# Fitting a nanobody to an acidic site on a Knr4/Smi1-like protein

The site on this Knr4/Smi1-like domain-containing protein from Bacillota posed a mixed chemical problem. Its aspartates and glutamates, costly to bury without polar partners, lay alongside loops bearing proline and aromatic rings. A binder had to accommodate both kinds of surface.

Target sequence: MSKIVTWKNSNGKLLGNEIVDAEKQLNVKFPQDYIEVVSENDGGYPHPNKFKFNDKEEVFNNLISFKEDDYSNIFEVLEDVFDRIVKGVIPIAEDPFGNLICFDFRDKKVPNVIFWNHEVADKDSEKSILFICETFTELLNMLY

Starting nanobody (VHH): EVQLVESGGGLVQAGGSLRLSCVASGILKSDSLQAWYRQPPGNERDWVATIKREPIFYADSVKGRFTVSRDNAKNTLYLQMNSLEPEDTATYYCWDRSQNIWGQGTLVTVSS

Predicted complex (target, then binder):
Amino acid sequence: MSKIVTWKNSNGKLLGNEIVDAEKQLNVKFPQDYIEVVSENDGGYPHPNKFKFNDKEEVFNNLISFKEDDYSNIFEVLEDVFDRIVKGVIPIAEDPFGNLICFDFRDKKVPNVIFWNHEVADKDSEKSILFICETFTELLNMLY
Amino acid sequence: EVQLVESGGGLVQAGGSLRLSCVASGILKSDSLQAWYRQPPGNERDWVATIKREPIFYADSVKGRFTVSRDNAKNTLYLQMNSLEPEDTATYYCWDRSQNIWGQGTLVTVSS
């Protein structure tokens, strides 16, 4: 059973080639379930927005945007974290604490969903990555 | 090289107030994600509050008592702390995501 997620404060529907252009620049193919959500709710804030993994409660604050004029667009976020994030790990959402929820494309074309801990990444980029779940839809079904 | 410097910490009686400042010594990205953290003695660093452009987010333990504000013209992030409790005793740090820099911290001690 899918959990209903309400998206608020989004930039609305993406009308151009923003996702395709980002895929080309990042050399990845985003999963279709993610594309369907983000293309309608760019930069949106989900409600409910909490999830649990590794016996900890975390927050899905907002989707990272594909719009150039959004302060949390994917390229601004990547520029902020470029020197600490492992290649092949692509941000898709952020929490309030400065951490990221990412697709992990390392050694695979279909990514799983991971948590990137910004405090750990300063010291050990590989330990900064924790597995959350297999798919974006699975992540949304975890929200409460 | 940008540096963050916190100030305004000190000793205060329970129920009192303090205002912390975090001043940047250089140019930061406008509306960068910035946060206050605190580290109680002998414990791990805890998140306190985050400001981007909008909205501002607070830890449950400080909601209604602490207020974050920012003056971009002065490159200063503020933390107004009201109704202080002994459990608020900690070294308070500011952090800027765009530069990934932390201040040196300012100690707040709340006595009973």

All structures and binding effects described here came from a predictive model, not from experiments. Residues are numbered sequentially along each chain, not by an antibody scheme. Each step mutated the current lead, initially the starting nanobody, and was compared with it.

## 1. F57L + S98Y

Combining F57L in CDR2 with S98Y in CDR3 gave a predicted loss. Binder F57 had rested against target N61 and P96, while S98 had only grazed target D80. The variant could not be placed reliably, so either the lost ring at 57 or the added bulk at 98 may have been responsible.

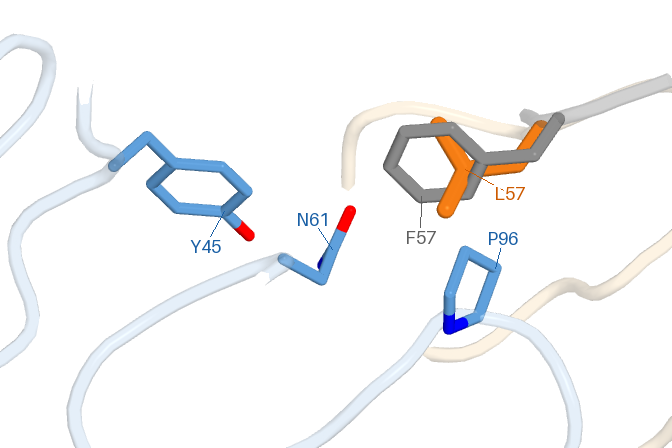
F57L near target Y45, N61 and P96, with the old side chain gray, the new one orange and target residues blue. The close-ups each come from a single predicted structure, whose polar contacts are dashed; some don't hold up in repeat predictions, and the text doesn't count them.

## 2. F57Y + S98A

With F57Y + S98A, computed binding stayed about the same, and the starting design remained the current lead. Binder Y57 kept the ring's packing, added contact with target Y45, and hydrogen-bonded to target Y45 and N61. Binder A98 still only brushed target D80. The new bonds may simply have repaid the cost of taking polar groups out of water.

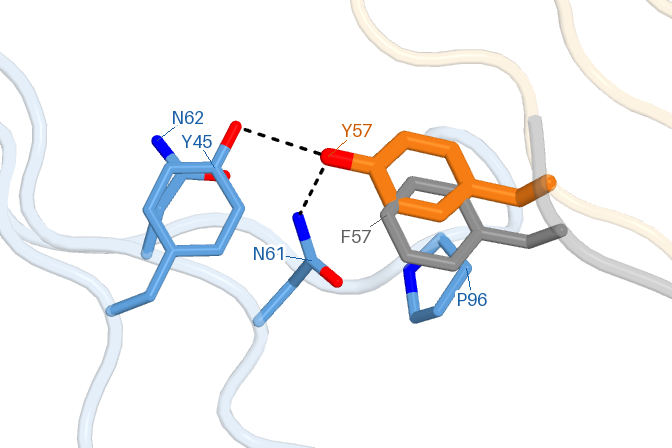
F57Y beside target Y45, N61, N62 and P96.

## 3. N100D

The CDR3 mutation N100D was computed to be unfavorable. Binder N100 had lain against target R84 and hydrogen-bonded to target D122. The variant's placement was uncertain, but aspartate lacks asparagine's hydrogen-bond donor, and its charge plausibly repelled D122.

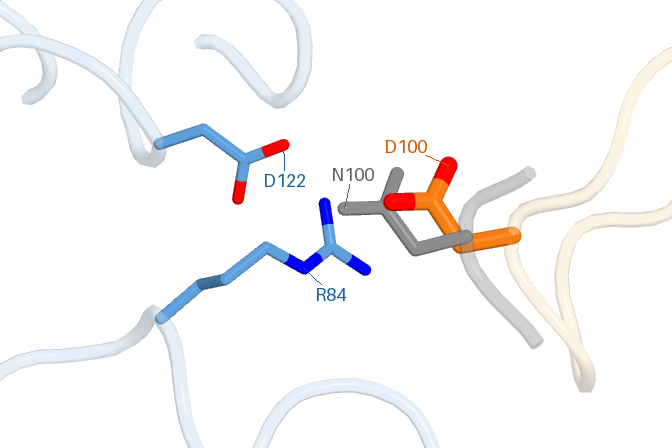
N100D with target R84 and D122.

## 4. W95Q

Predicted affinity was far lower with W95Q. This CDR3 tryptophan had covered target G98 and H118, and no dependable binding geometry emerged without it. Glycine leaves the backbone accessible to a broad, flat ring, which a flexible, polar glutamine probably could not replace.

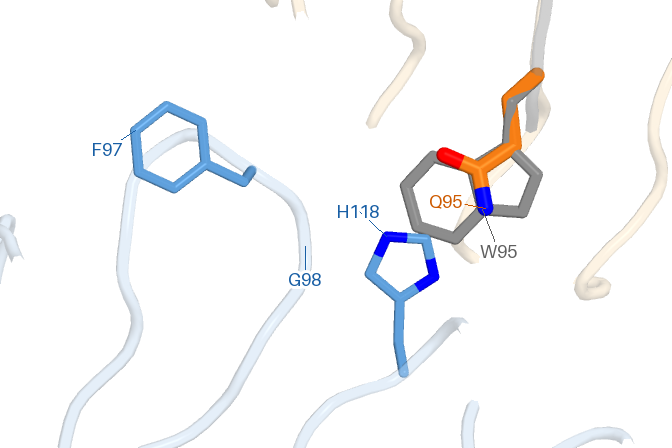
W95Q laid onto the earlier design's pose, with target F97, G98 and H118.

## 5. P55E + Q99G

P55E + Q99G produced a predicted gain and became the current lead. In CDR2, E55 preserved proline's packing against target Y45 and added a hydrogen bond to it, a natural pairing of carboxylate and tyrosine hydroxyl. CDR3 position 99 made no persistent contact before or after. The new bond was a plausible cause, but both mutations could alter loop flexibility, and neither was tested alone.

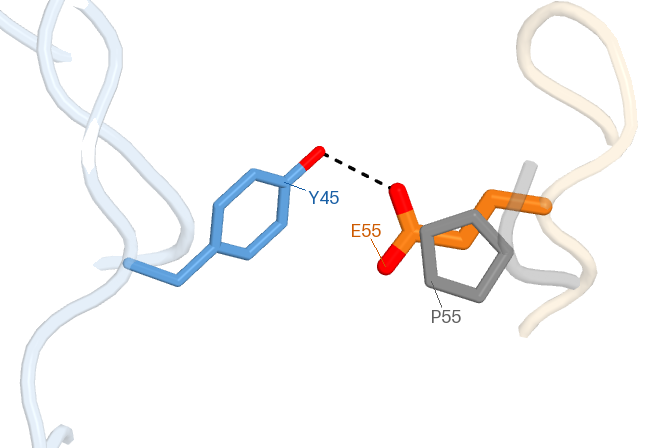
P55E next to target Y45.

## 6. R97K

The R97K variant was predicted to bind more weakly. In CDR3, R97 had formed salt bridges with target D80 and E94, whereas lysine retained only the link to E94. Positive charge alone seemed insufficient: arginine's longer reach and forked tip probably let it span the helix bearing D80 and the strand bearing E94.

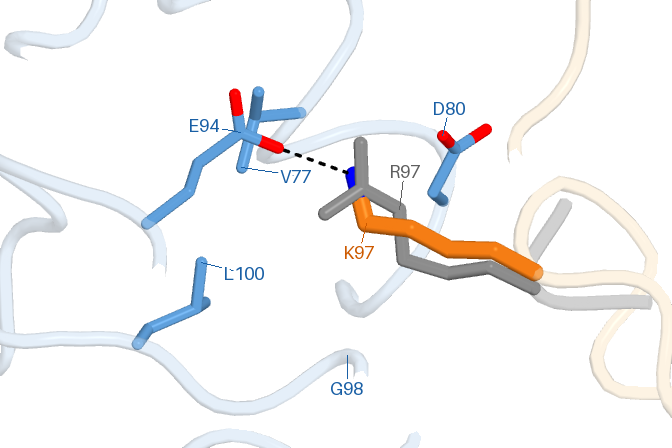
R97K among target V77, D80, E94, G98 and L100.

## 7. D31Y + W95H

Computed binding went down sharply with D31Y + W95H. In CDR1, D31 had touched and hydrogen-bonded to target Y71, but the variant's contacts could not be assigned with confidence. Given step 4, histidine may have been too small or polar to cover target G98 and H118, although this pair did not isolate it.

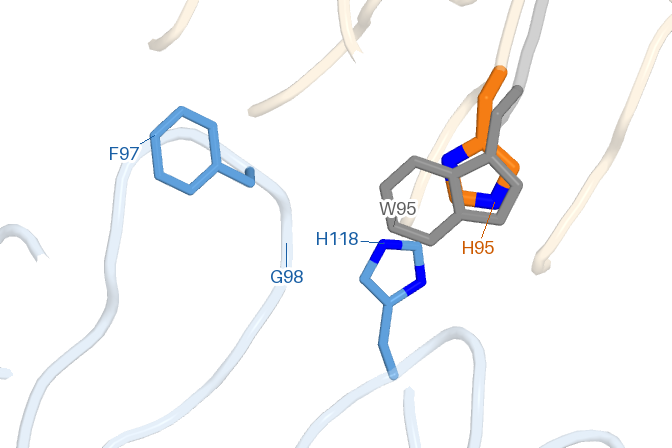
W95H with target F97, G98 and H118.

## 8. W95T + R97S

W95T + R97S brought a large predicted loss. Short hydroxyl-bearing side chains replaced both the ring over target G98 and H118 and the charge facing target D80 and E94. No reliable pose remained, consistent with CDR3 losing packing and electrostatic support together.

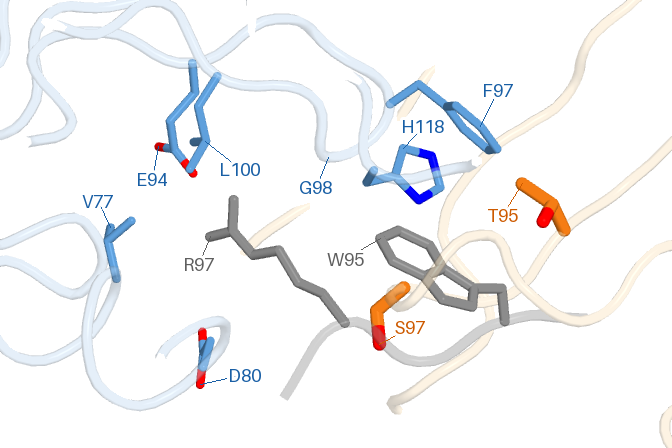
W95T + R97S with target residues including D80, E94, G98 and H118.

## 9. D31Y + F57Y

Predicted affinity hardly moved with D31Y + F57Y, and the pair was not kept. Binder Y31 leaned on target Y71 without aspartate's hydrogen bond, while Y57 kept its packing and gained a bond to target N61. The effects may have been small or offsetting. Tolerance of D31Y here pointed toward W95H as the main problem in step 7.

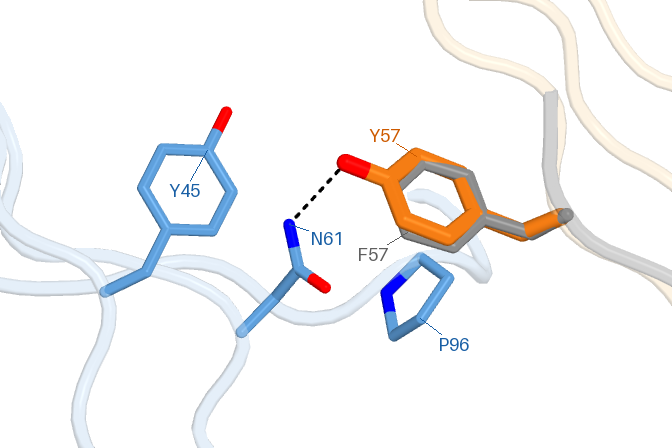
F57Y near target Y45, N61 and P96.

## 10. D31G + R97Y

D31G + R97Y was computed to be strongly unfavorable. Glycine removed the side chain beside target Y71, and neutral tyrosine could not reproduce arginine's salt bridges to target D80 and E94. A rigid ring may also have fitted poorly there, but without a trustworthy pose or separate variants, the causes stayed unresolved.

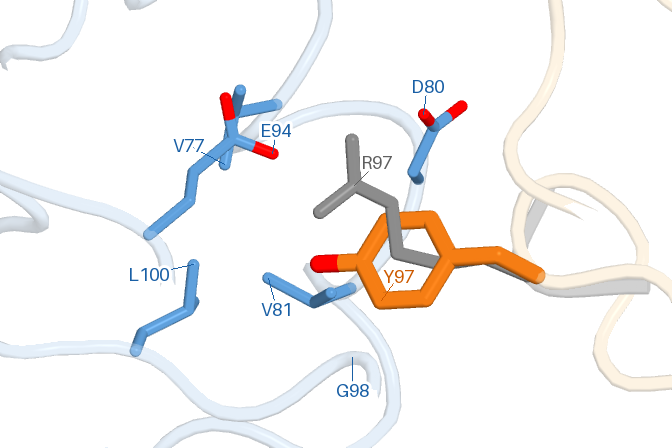
R97Y amid target residues including V77, D80, V81 and E94.

## 11. D31Y + S98A

D31Y + S98A left computed binding essentially unchanged and was set aside. Binder Y31 again kept contact with target Y71 but lost the hydrogen bond, and A98 remained at the fringe of target D80. That bond to Y71 therefore appeared to contribute little.

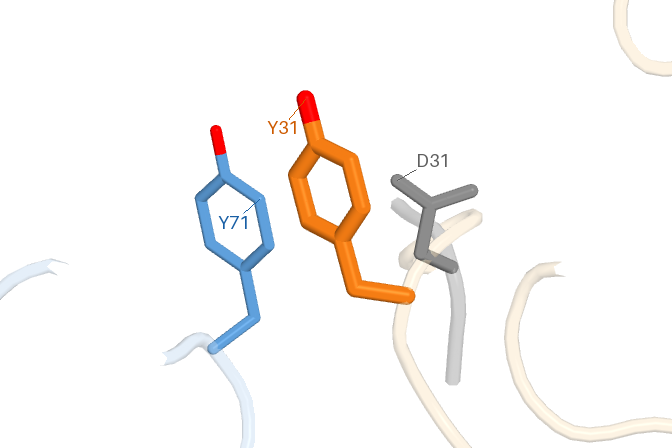
D31Y beside target Y71.

## 12. R97S

On its own, R97S lowered predicted affinity. Serine gave up the salt bridges to target D80 and E94 and scarcely reached D80. Elsewhere, binder L33 gained contact with target P96, while binder K52 lost a hydrogen bond to target N62. The missing charge pairing probably drove the decline, and the steeper fall in step 8 suggested that W95T had carried its own cost.

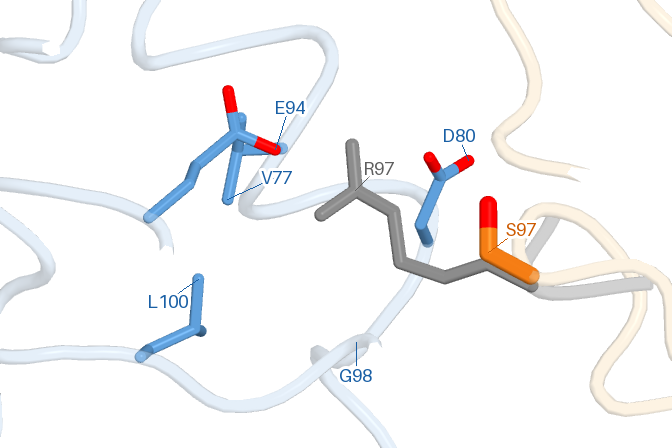
R97S with target V77, D80, E94, G98 and L100.

## 13. K52R + R53Y

The CDR2 variant K52R + R53Y was predicted to bind more tightly, and these mutations joined P55E + Q99G in the current lead. Binder R52 kept lysine's salt bridge to target E94 and hydrogen bond to N62, while trading a bond to target S72 for one to Y45. Binder Y53 lay against target Y71, as arginine had. Richer hydrogen-bonding geometry at 52 or ring-to-ring packing at 53 could have helped, but their shares were not separable.

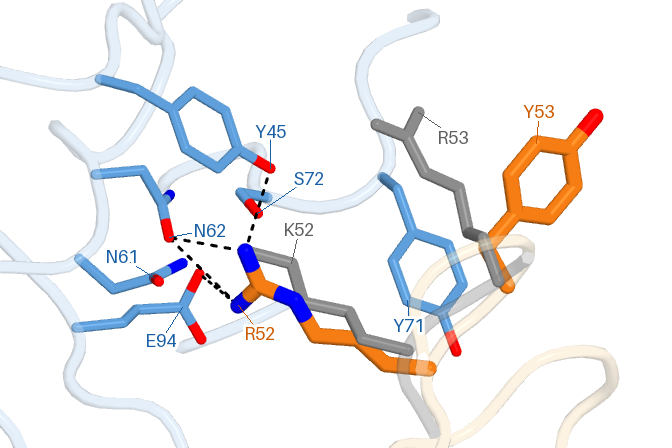
K52R + R53Y with target Y45, N61, N62, Y71, S72 and E94.

## 14. D31E

D31E was computed to be roughly neutral and was not adopted. The longer acid still touched target Y71, though the backbone hydrogen bond to it disappeared, and binder N100 gained a bond to target R84. Once again, contacts shifted with little net effect.

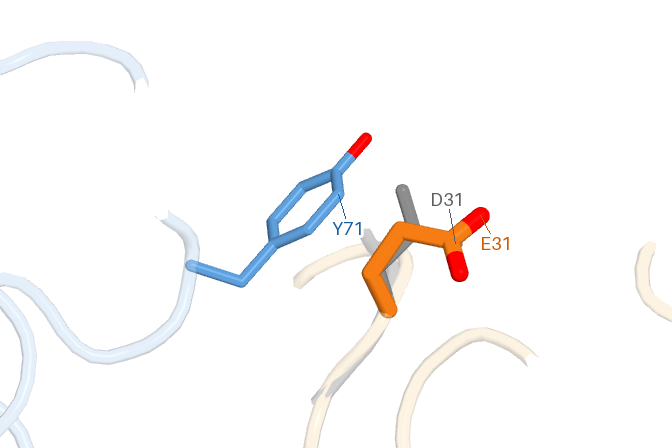
D31E next to target Y71.

## 15. L33F

Computed binding went up with L33F in CDR1, and the mutation was kept. Leucine had only skimmed target Y71 and G98, whereas phenylalanine settled against target F97 and G98, probably filling spare space. Binder R97 gained a backbone hydrogen bond to target R84, and binder S98 bonded to target D80, while D31 stopped packing against target Y71. Part of the benefit may thus have come from reseating CDR3.

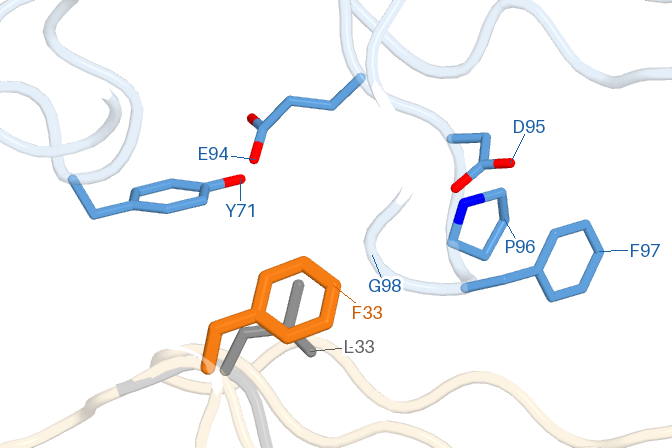
L33F near target residues including Y71, P96, F97 and G98.

## The resulting design

The best design carried L33F + K52R + R53Y + P55E + Q99G. Its predicted affinity was far higher than the starting nanobody's, and its interface was modelled with confidence.

Final sequence: EVQLVESGGGLVQAGGSLRLSCVASGILKSDSFQAWYRQPPGNERDWVATIRYEEIFYADSVKGRFTVSRDNAKNTLYLQMNSLEPEDTATYYCWDRSGNIWGQGTLVTVSS

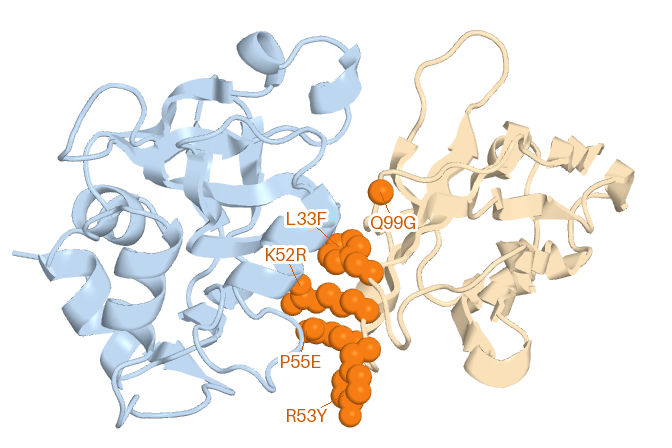
The final complex, with the target pale blue, the binder pale orange and side chains that differ from the start as orange spheres.

## What the target wanted from a binder

The predictions favored keeping a broad aromatic ring at binder W95, over target G98 and H118, and an arginine at 97, spanning target D80 and E94. They also preferred phenylalanine to leucine at 33, and a neutral amide to an acid at 100. Binder R52 with Y53, and E55 with G99, were supported only as pairs. Position 57 appeared to accept phenylalanine or tyrosine, and 31 seemed fairly permissive.

Other binder contacts persisted but were never tested: salt bridges from K29 to target E76 and D80 and from R45 to target E119, and the contacts of Y37, W47 and T50 around target P96, F97 and H118.

The predictions argued against shrinking binder position 95, replacing R97 even with lysine, or placing an acid opposite target D122. Overall, they favored aromatic cover for the target's exposed loop and nearby backbone, with long, positively charged side chains reaching its acids.